Biochemist: The target is a helix-turn-helix domain-containing protein from the Vibrio harveyi group: MGVDTAIRMGMAKEKLSSSDMAGRCGVVRSTVSRWVNGKTTPSQEQQKEMAEIFRVKYNSFGGVSIRKSKPTYLD

The starting nanobody, numbered sequentially, is: QVQLQESGGGLVQAGGSLRLSCAASGRTDSIYAVGWFRQAPGTEREFVAAIGWSSGGTYYADSVKGRFTISIDKAKNTVYLQMNSLKPEDTAVYYCAALVVDSDGDLDDYWGQGTQVTVSS

The predicted pose of the binder on its target:
């Protein structure tokens, strides 16, 4: 699942308009439009900001999740 | 572990309507959002619409706005895509996909098998 689709699904879930996303990311609405239509890709910094907005981990945002190589011992 | 099954595809005349269903089972409490996608022969898979599982918020591709409506019946764990004013260019295999957030906050995606929609002119 690509970055553009992750943004669309996150915007659906969080009920955010293109204007809302633009405001939170510090960009103009046309930039958000280009992201969601796959015309341009947000920077890594912008993807980190969007992961926080969508309440998900950055390392799985916009792509196939890569499992950590180190075990998690707290489970 | 989420399983998805699409249904409701078929053959329909241009201008007609069809409703697709995406029934979810398994760990459905972990679903973040569900999307509909479509793929016609010789093309890339295309986003159609998405709905937030708990929120009910929606997002539509420009090509389907005003014609398609995505909805959810949480009691049945089922997402619907109501397709109105169908055109031959809507002909495709339609897939639903669930975006799931695990206990670590990681996203995983689960896909259905697809259902064929054919719109004749």
């Amino acid at each position: 699942m690509g970055v553009d689709t992750a943004i669309r699904m996150g915007m659906a879930k969080e009920k955010l308009s293109s204007s809302d996303m633009a405001g939170r990311c510090g960009v103009v609405r046309s930039t958000v439009s280009r992201w969601v239509n796959g015309k341009t890709t947000p920077s890594q910094e912008q993807q980190k900001e969007m992961a926080e907005i969508f309440r998900v981990k950055y390392n799985s945002f916009g792509g196939v999740s890569i499992r950590k190589s180190k075990p998690t011992y707290l489970d | 572990q989420v399983q998805l099954q699409e249904s409701g595809g078929g053959l329909v005349q241009a201008g007609g309507s069809l409703r697709l269903s995406c029934a979810a089972s398994g760990r459905t409490d972990s679903i973040y959002a569900v999307g509909w996608f479509r793929q016609a022969p010789g093309t890339e898979r295309e986003f159609v619409a998405a709905i937030g599982w708990s929120s009910g918020g929606t997002y539509y591709a420009d090509s389907v706005k005003g014609r398609f409506t995505i909805s959810i019946d949480k009691a049945k764990n089922t997402v619907y895509l109501q397709m109105n004013s169908l055109k031959p260019e809507d002909t495709a295999v339609y897939y639903c996909a669930a975006l799931v957030v695990d206990s670590d906050g990681d996203l995983d995606d689960y896909w259905g098998q697809g259902t064929q929609v054919t719109v004749s002119s």

Structural biologist: Every structure and outcome here is computed, with no experimental confirmation.

Biochemist: What is the expected binding outcome of I51M/D106L?

Structural biologist: Probably diminished binding, so the starting design remains the incumbent. In CDR2, either side chain at 51 only grazes target A12. In CDR3, D106 lies loosely near target K57, while leucine rests against target R67. Losing a negative charge near basic residues may be the cost.

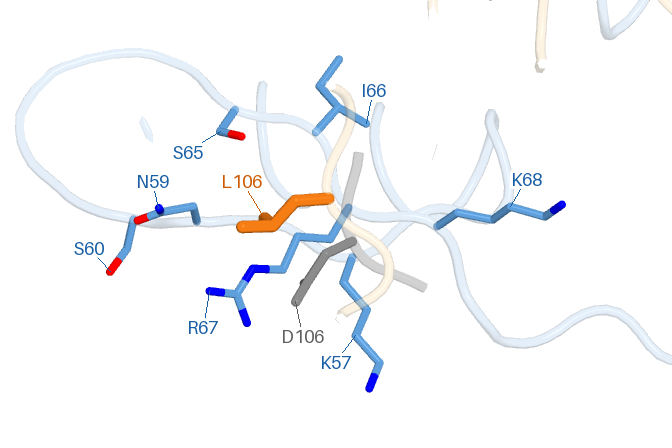
D106L near target K57 and R67, with the old side chain gray, the new orange and target residues blue. Dashes in these pictures mark polar contacts in a single prediction; the text counts only contacts that most of the models share.

Biochemist: Does D104N/L107A compromise recognition of the target?

Structural biologist: No, predicted recognition improves, and this candidate becomes the incumbent. Position 104 loses its backbone hydrogen bond to target K57. A107 gives up target V56 but keeps the backbone bond to target S60. Binder V101 now meets that valine and D106 settles against the lysine, so CDR3 may seat better, though neither mutation is isolated.

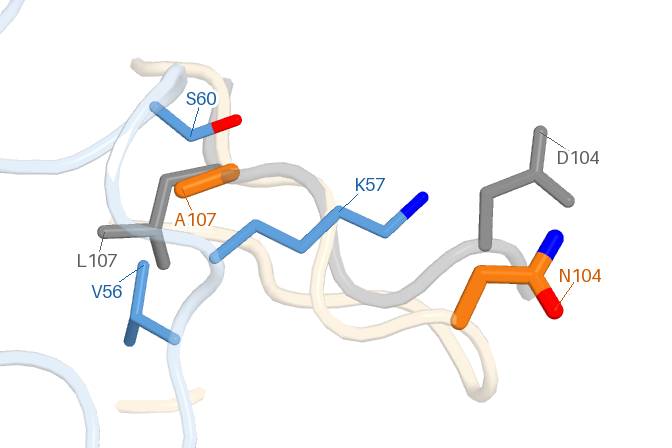
D104N/L107A beside target V56, K57 and S60.

Biochemist: Can I order G52S/S55G without worrying about losing binding?

Structural biologist: No, binding likely drops sharply. In CDR2, S52 gains contact with target K13, but G55 loses the serine's packing there and its hydrogen bonds to target K13's backbone and K15. That suggests an anchor is gone.

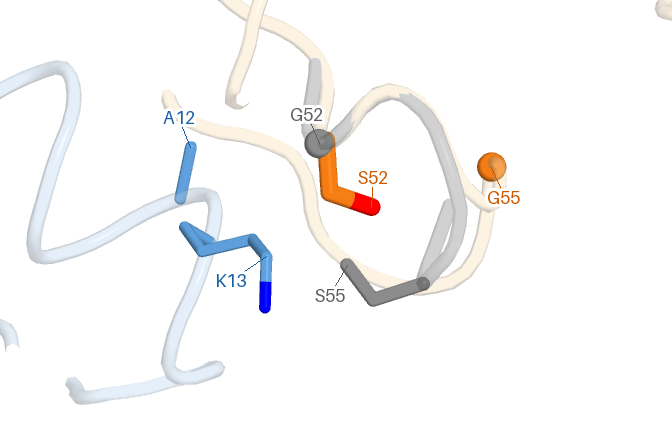
G52S/S55G near target A12 and K13, with the old binder laid onto the new pose.

Biochemist: Should A33V/A50V be avoided?

Structural biologist: Not necessarily; it's predicted to be neutral, so the incumbent stays. Both valines touch target M9, as the alanines do, and V33 in CDR1 adds target K13. Binder S55 loses some contacts, perhaps offsetting the extra hydrophobic surface.

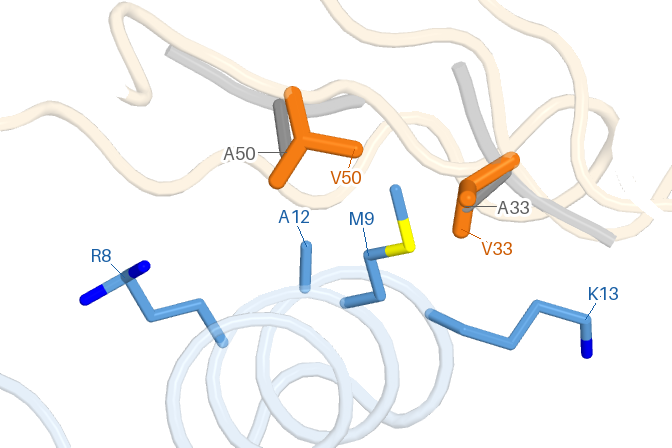
A33V/A50V around target M9 and K13.

Biochemist: Could you tell me how binding shifts, if at all, with S55V/D106V?

Structural biologist: It shifts downward in the prediction. V55 has no hydroxyl and loses the serine's hydrogen bonds, merely brushing target K13. V106 still touches target K57 but cannot form the aspartate's salt bridge. Either polar loss could be responsible.

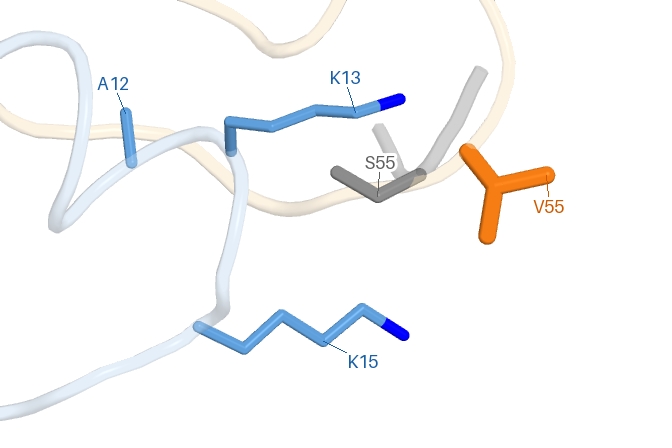
S55V beside target A12, K13 and K15.

Biochemist: What outcome do you expect from Y59Q/G105L?

Structural biologist: Probably improved binding, making this the incumbent. Q59 in CDR2 keeps the tyrosine's contacts with target M11 and A12 but releases R8. L105 retains the backbone-to-backbone bond with target K57 and adds packing against target R55 and V56. That extra burial could help, but the credit belongs to the pair.

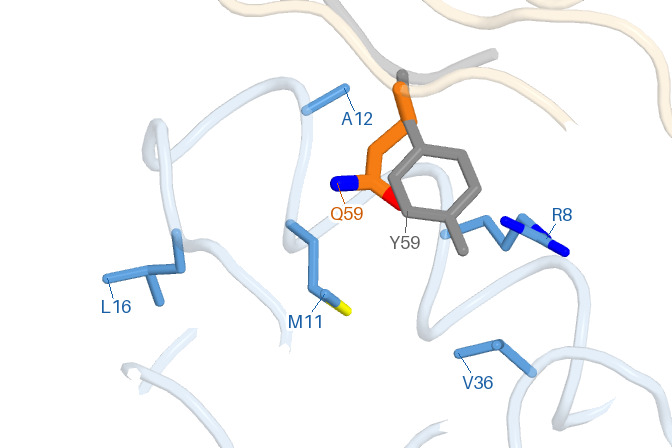
Y59Q near target R8, M11 and A12.

Biochemist: Does G57S/D109F compromise recognition?

Structural biologist: Yes, predicted recognition suffers badly. Binder position 57 goes from skimming target A12 and K15 to pressing against K15. In CDR3, F109 trades hydrogen bonds with target M1 and K68 for packing against T5 and M9. Binder Y32 also loses its bond to target F54's backbone, suggesting a wider disturbance.

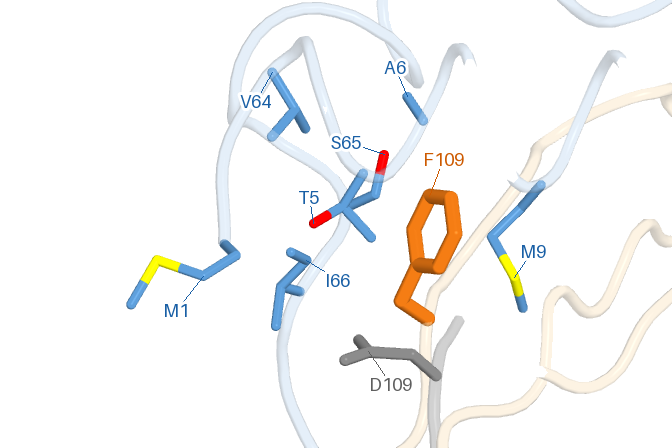
D109F near target M1, T5 and M9.

Biochemist: Can I safely order S55T/L105T?

Structural biologist: Yes, binding should hold steady, though the incumbent stays. T55 preserves the serine's hydrogen bonds with target K13 and K15, presumably because it keeps a hydroxyl. T105 touches target R55 and V56 just as leucine does.

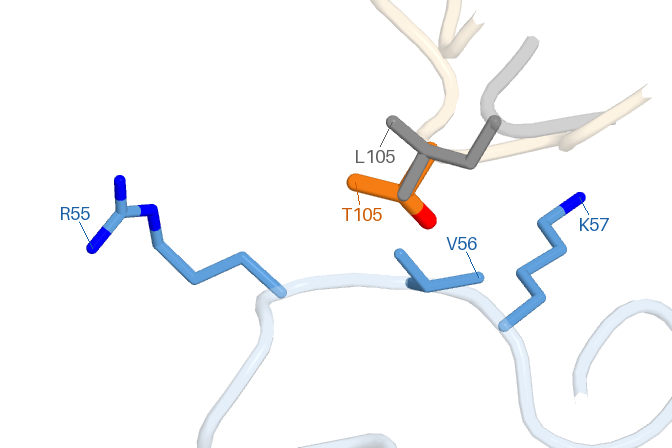
L105T beside target R55, V56 and K57.

Biochemist: Should L105G/D109F be avoided?

Structural biologist: Not necessarily; it's modelled as neutral and isn't carried forward. G105 loses contact with target R55 and V56 but keeps its backbone bond to K57. F109 exchanges hydrogen bonds for a hydrophobic patch of target M1, T5 and M9. Phenylalanine is tolerated here, which casts suspicion on G57S in the earlier pairing.

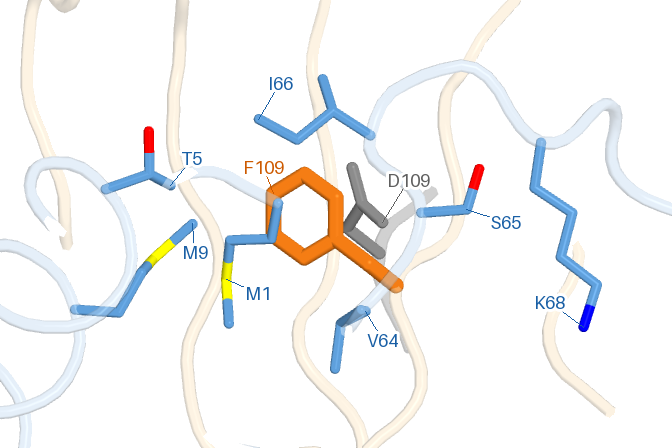
D109F among target M1, T5, M9 and K68.

Biochemist: How does binding shift, if at all, with S55D/N104E?

Structural biologist: It shifts far downward in the prediction. D55 keeps the backbone bond to target K15 but loses its hold on K13, while position 104 stays marginal to target K57. Acids near lysines look attractive, yet no salt bridge appears, and a carboxylate cannot donate a hydrogen bond as serine can.

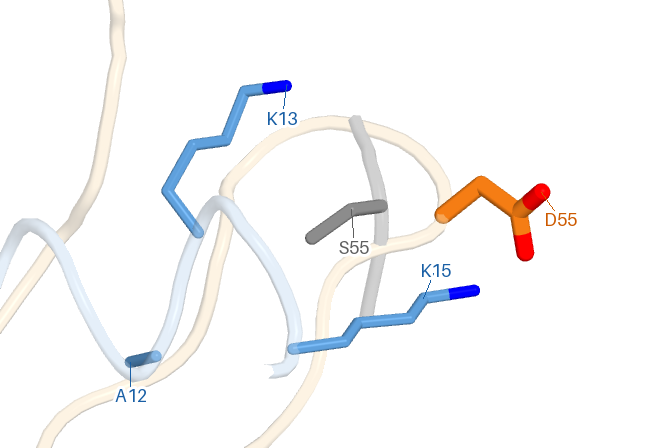
S55D near target K13 and K15.

Biochemist: What is the expected outcome of G57I/D109W?

Structural biologist: Probably much weaker binding. W109 covers target M1, T5 and M9 without the aspartate's hydrogen bonds. I57 presses against target A12 and K15, and neighboring binder S55 exchanges its usual bonds for one to target A12's backbone. Bulk replacing glycine may displace CDR2.

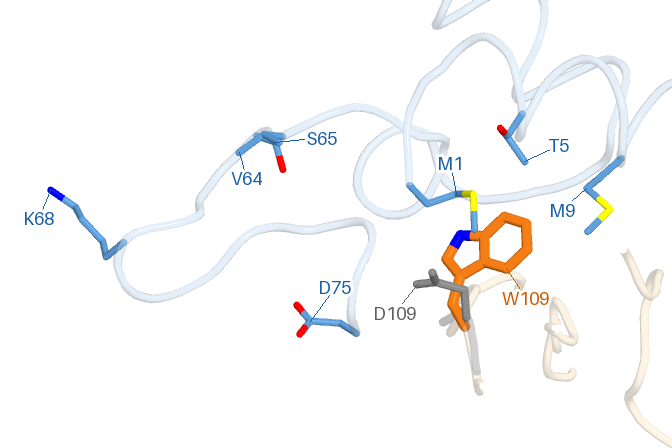
D109W near target M1, T5 and M9.

Biochemist: Does Y32W/G56N compromise recognition?

Structural biologist: Yes, it is predicted to. In CDR1, W32 gains target R55 but loses G10 and the tyrosine's hydrogen bond to F54's backbone. N56 in CDR2 loses the glycine's faint contact with target K15. The larger ring may fit this site less well.

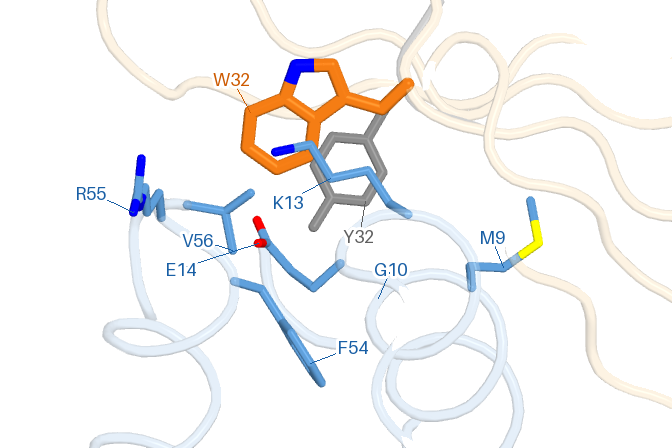
Y32W among target G10, K13, F54 and R55.

Biochemist: Can I order I51M/G52Y without risking binding?

Structural biologist: No, binding likely falls steeply. The original residues lie at the edge of target A12, with G52 also near target K13. The candidate has no reliable predicted placement, so contacts cannot explain the result. Tyrosine may simply lack room.

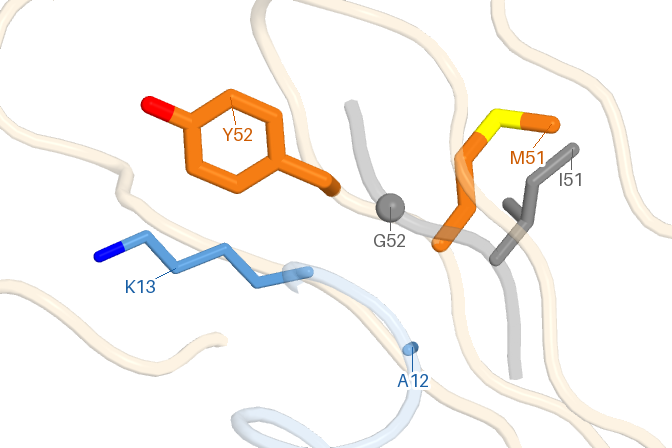
I51M/G52Y near target A12 and K13.

Biochemist: Should G56N/A107M be avoided?

Structural biologist: Not necessarily; predicted binding is similar, and the incumbent stays. N56 skims target K15 as glycine does. M107 keeps its backbone bond and adds packing against target V56, S60 and F61, while binder Y32 and L105 each shed some contact. Tolerance of N56 here points toward Y32W in that earlier loss.

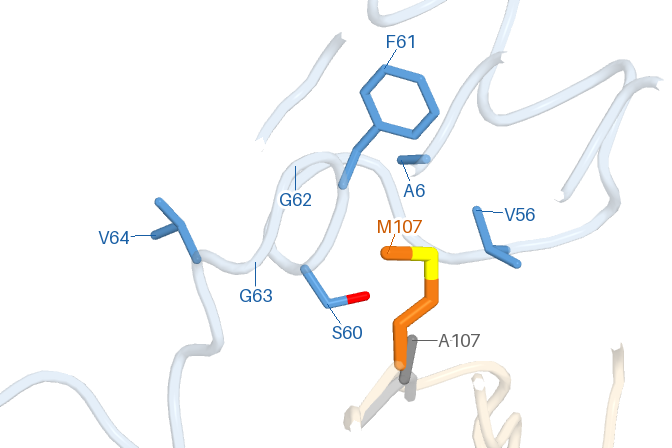
A107M beside target V56, S60 and F61.

Biochemist: How does binding shift with S55E/Q59V?

Structural biologist: Downward, according to the prediction. V59 keeps target M11 and A12 and regains R8, but E55 only brushes target K13 and K15, without the serine's hydrogen bonds. Again, losing that hydroxyl is a plausible cause.

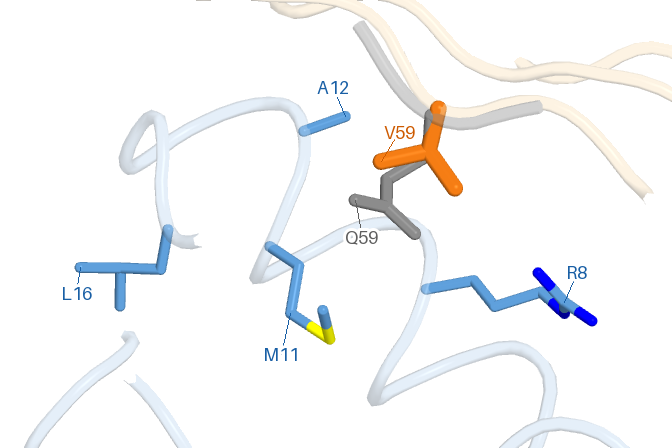
Q59V near target R8, M11 and A12.

Biochemist: What do you expect from A33Y/L99Y?

Structural biologist: Probably greatly diminished binding. Y33 keeps target M9 and adds K13. In CDR3, Y99 leaves that methionine to hydrogen-bond with the backbone of target S60 and G63. Binder Y32 loses its bond to target F54, so the added rings may crowd the interface.

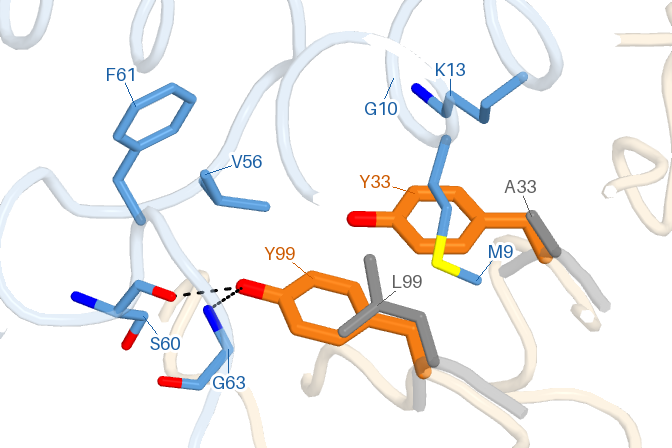
A33Y/L99Y around target M9, K13, S60 and G63.

Biochemist: Does G57S/L105G compromise recognition?

Structural biologist: Yes, predicted recognition declines. G105 again gives up target R55 and V56. S57 leans on target K15, and binder S55 loses its bond to that lysine. Since L105G is tolerated alongside D109F, G57S is the likelier cause.

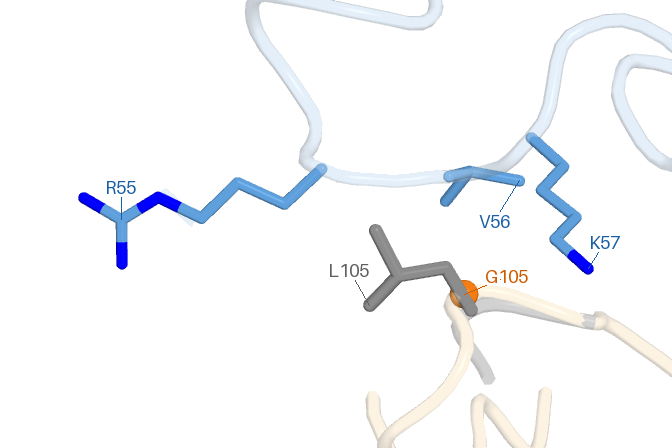
L105G beside target R55, V56 and K57.

Biochemist: Which design comes out best?

Structural biologist: The one carrying Y59Q/D104N/G105L/L107A, with a confidently modelled interface and far better predicted binding than the start: QVQLQESGGGLVQAGGSLRLSCAASGRTDSIYAVGWFRQAPGTEREFVAAIGWSSGGTQYADSVKGRFTISIDKAKNTVYLQMNSLKPEDTAVYYCAALVVDSNLDADDYWGQGTQVTVSS

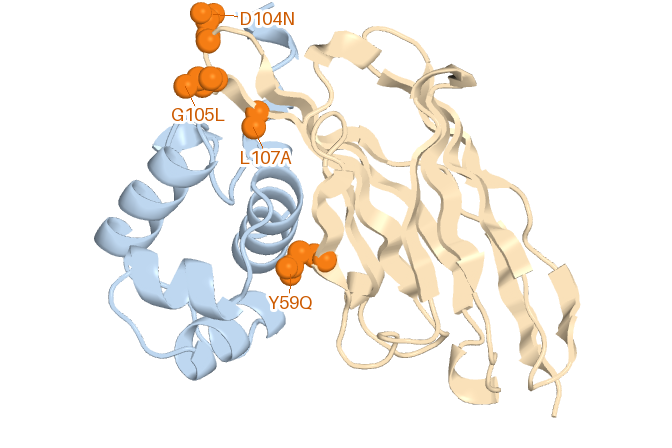
The final complex, target pale blue and binder pale orange, with changed side chains as orange spheres.

Biochemist: What does this target want from a binder?

Structural biologist: The mutations come in pairs, so single-position lessons are inferences. The predictions favor tyrosine at binder 32, contacting target G10, K13 and V56 and bonding to F54's backbone. They favor serine or threonine at binder 55, bonding to target K13's backbone, with glycine kept at binder 52 and 57. Target M9 suits modest hydrophobic side chains such as binder A33 and L99, while framework F37 and F47 cover target T5 and R8.

In CDR3, they favor an aspartate at 106 to pair with target K57, and backbone bonds from binder 105 and 107 to target K57 and S60. Side chains at 105, 107 and 109 have more latitude. They argue against stripping the hydroxyl from binder 55, enlarging 32, or adding tyrosines at 33 and 99 together.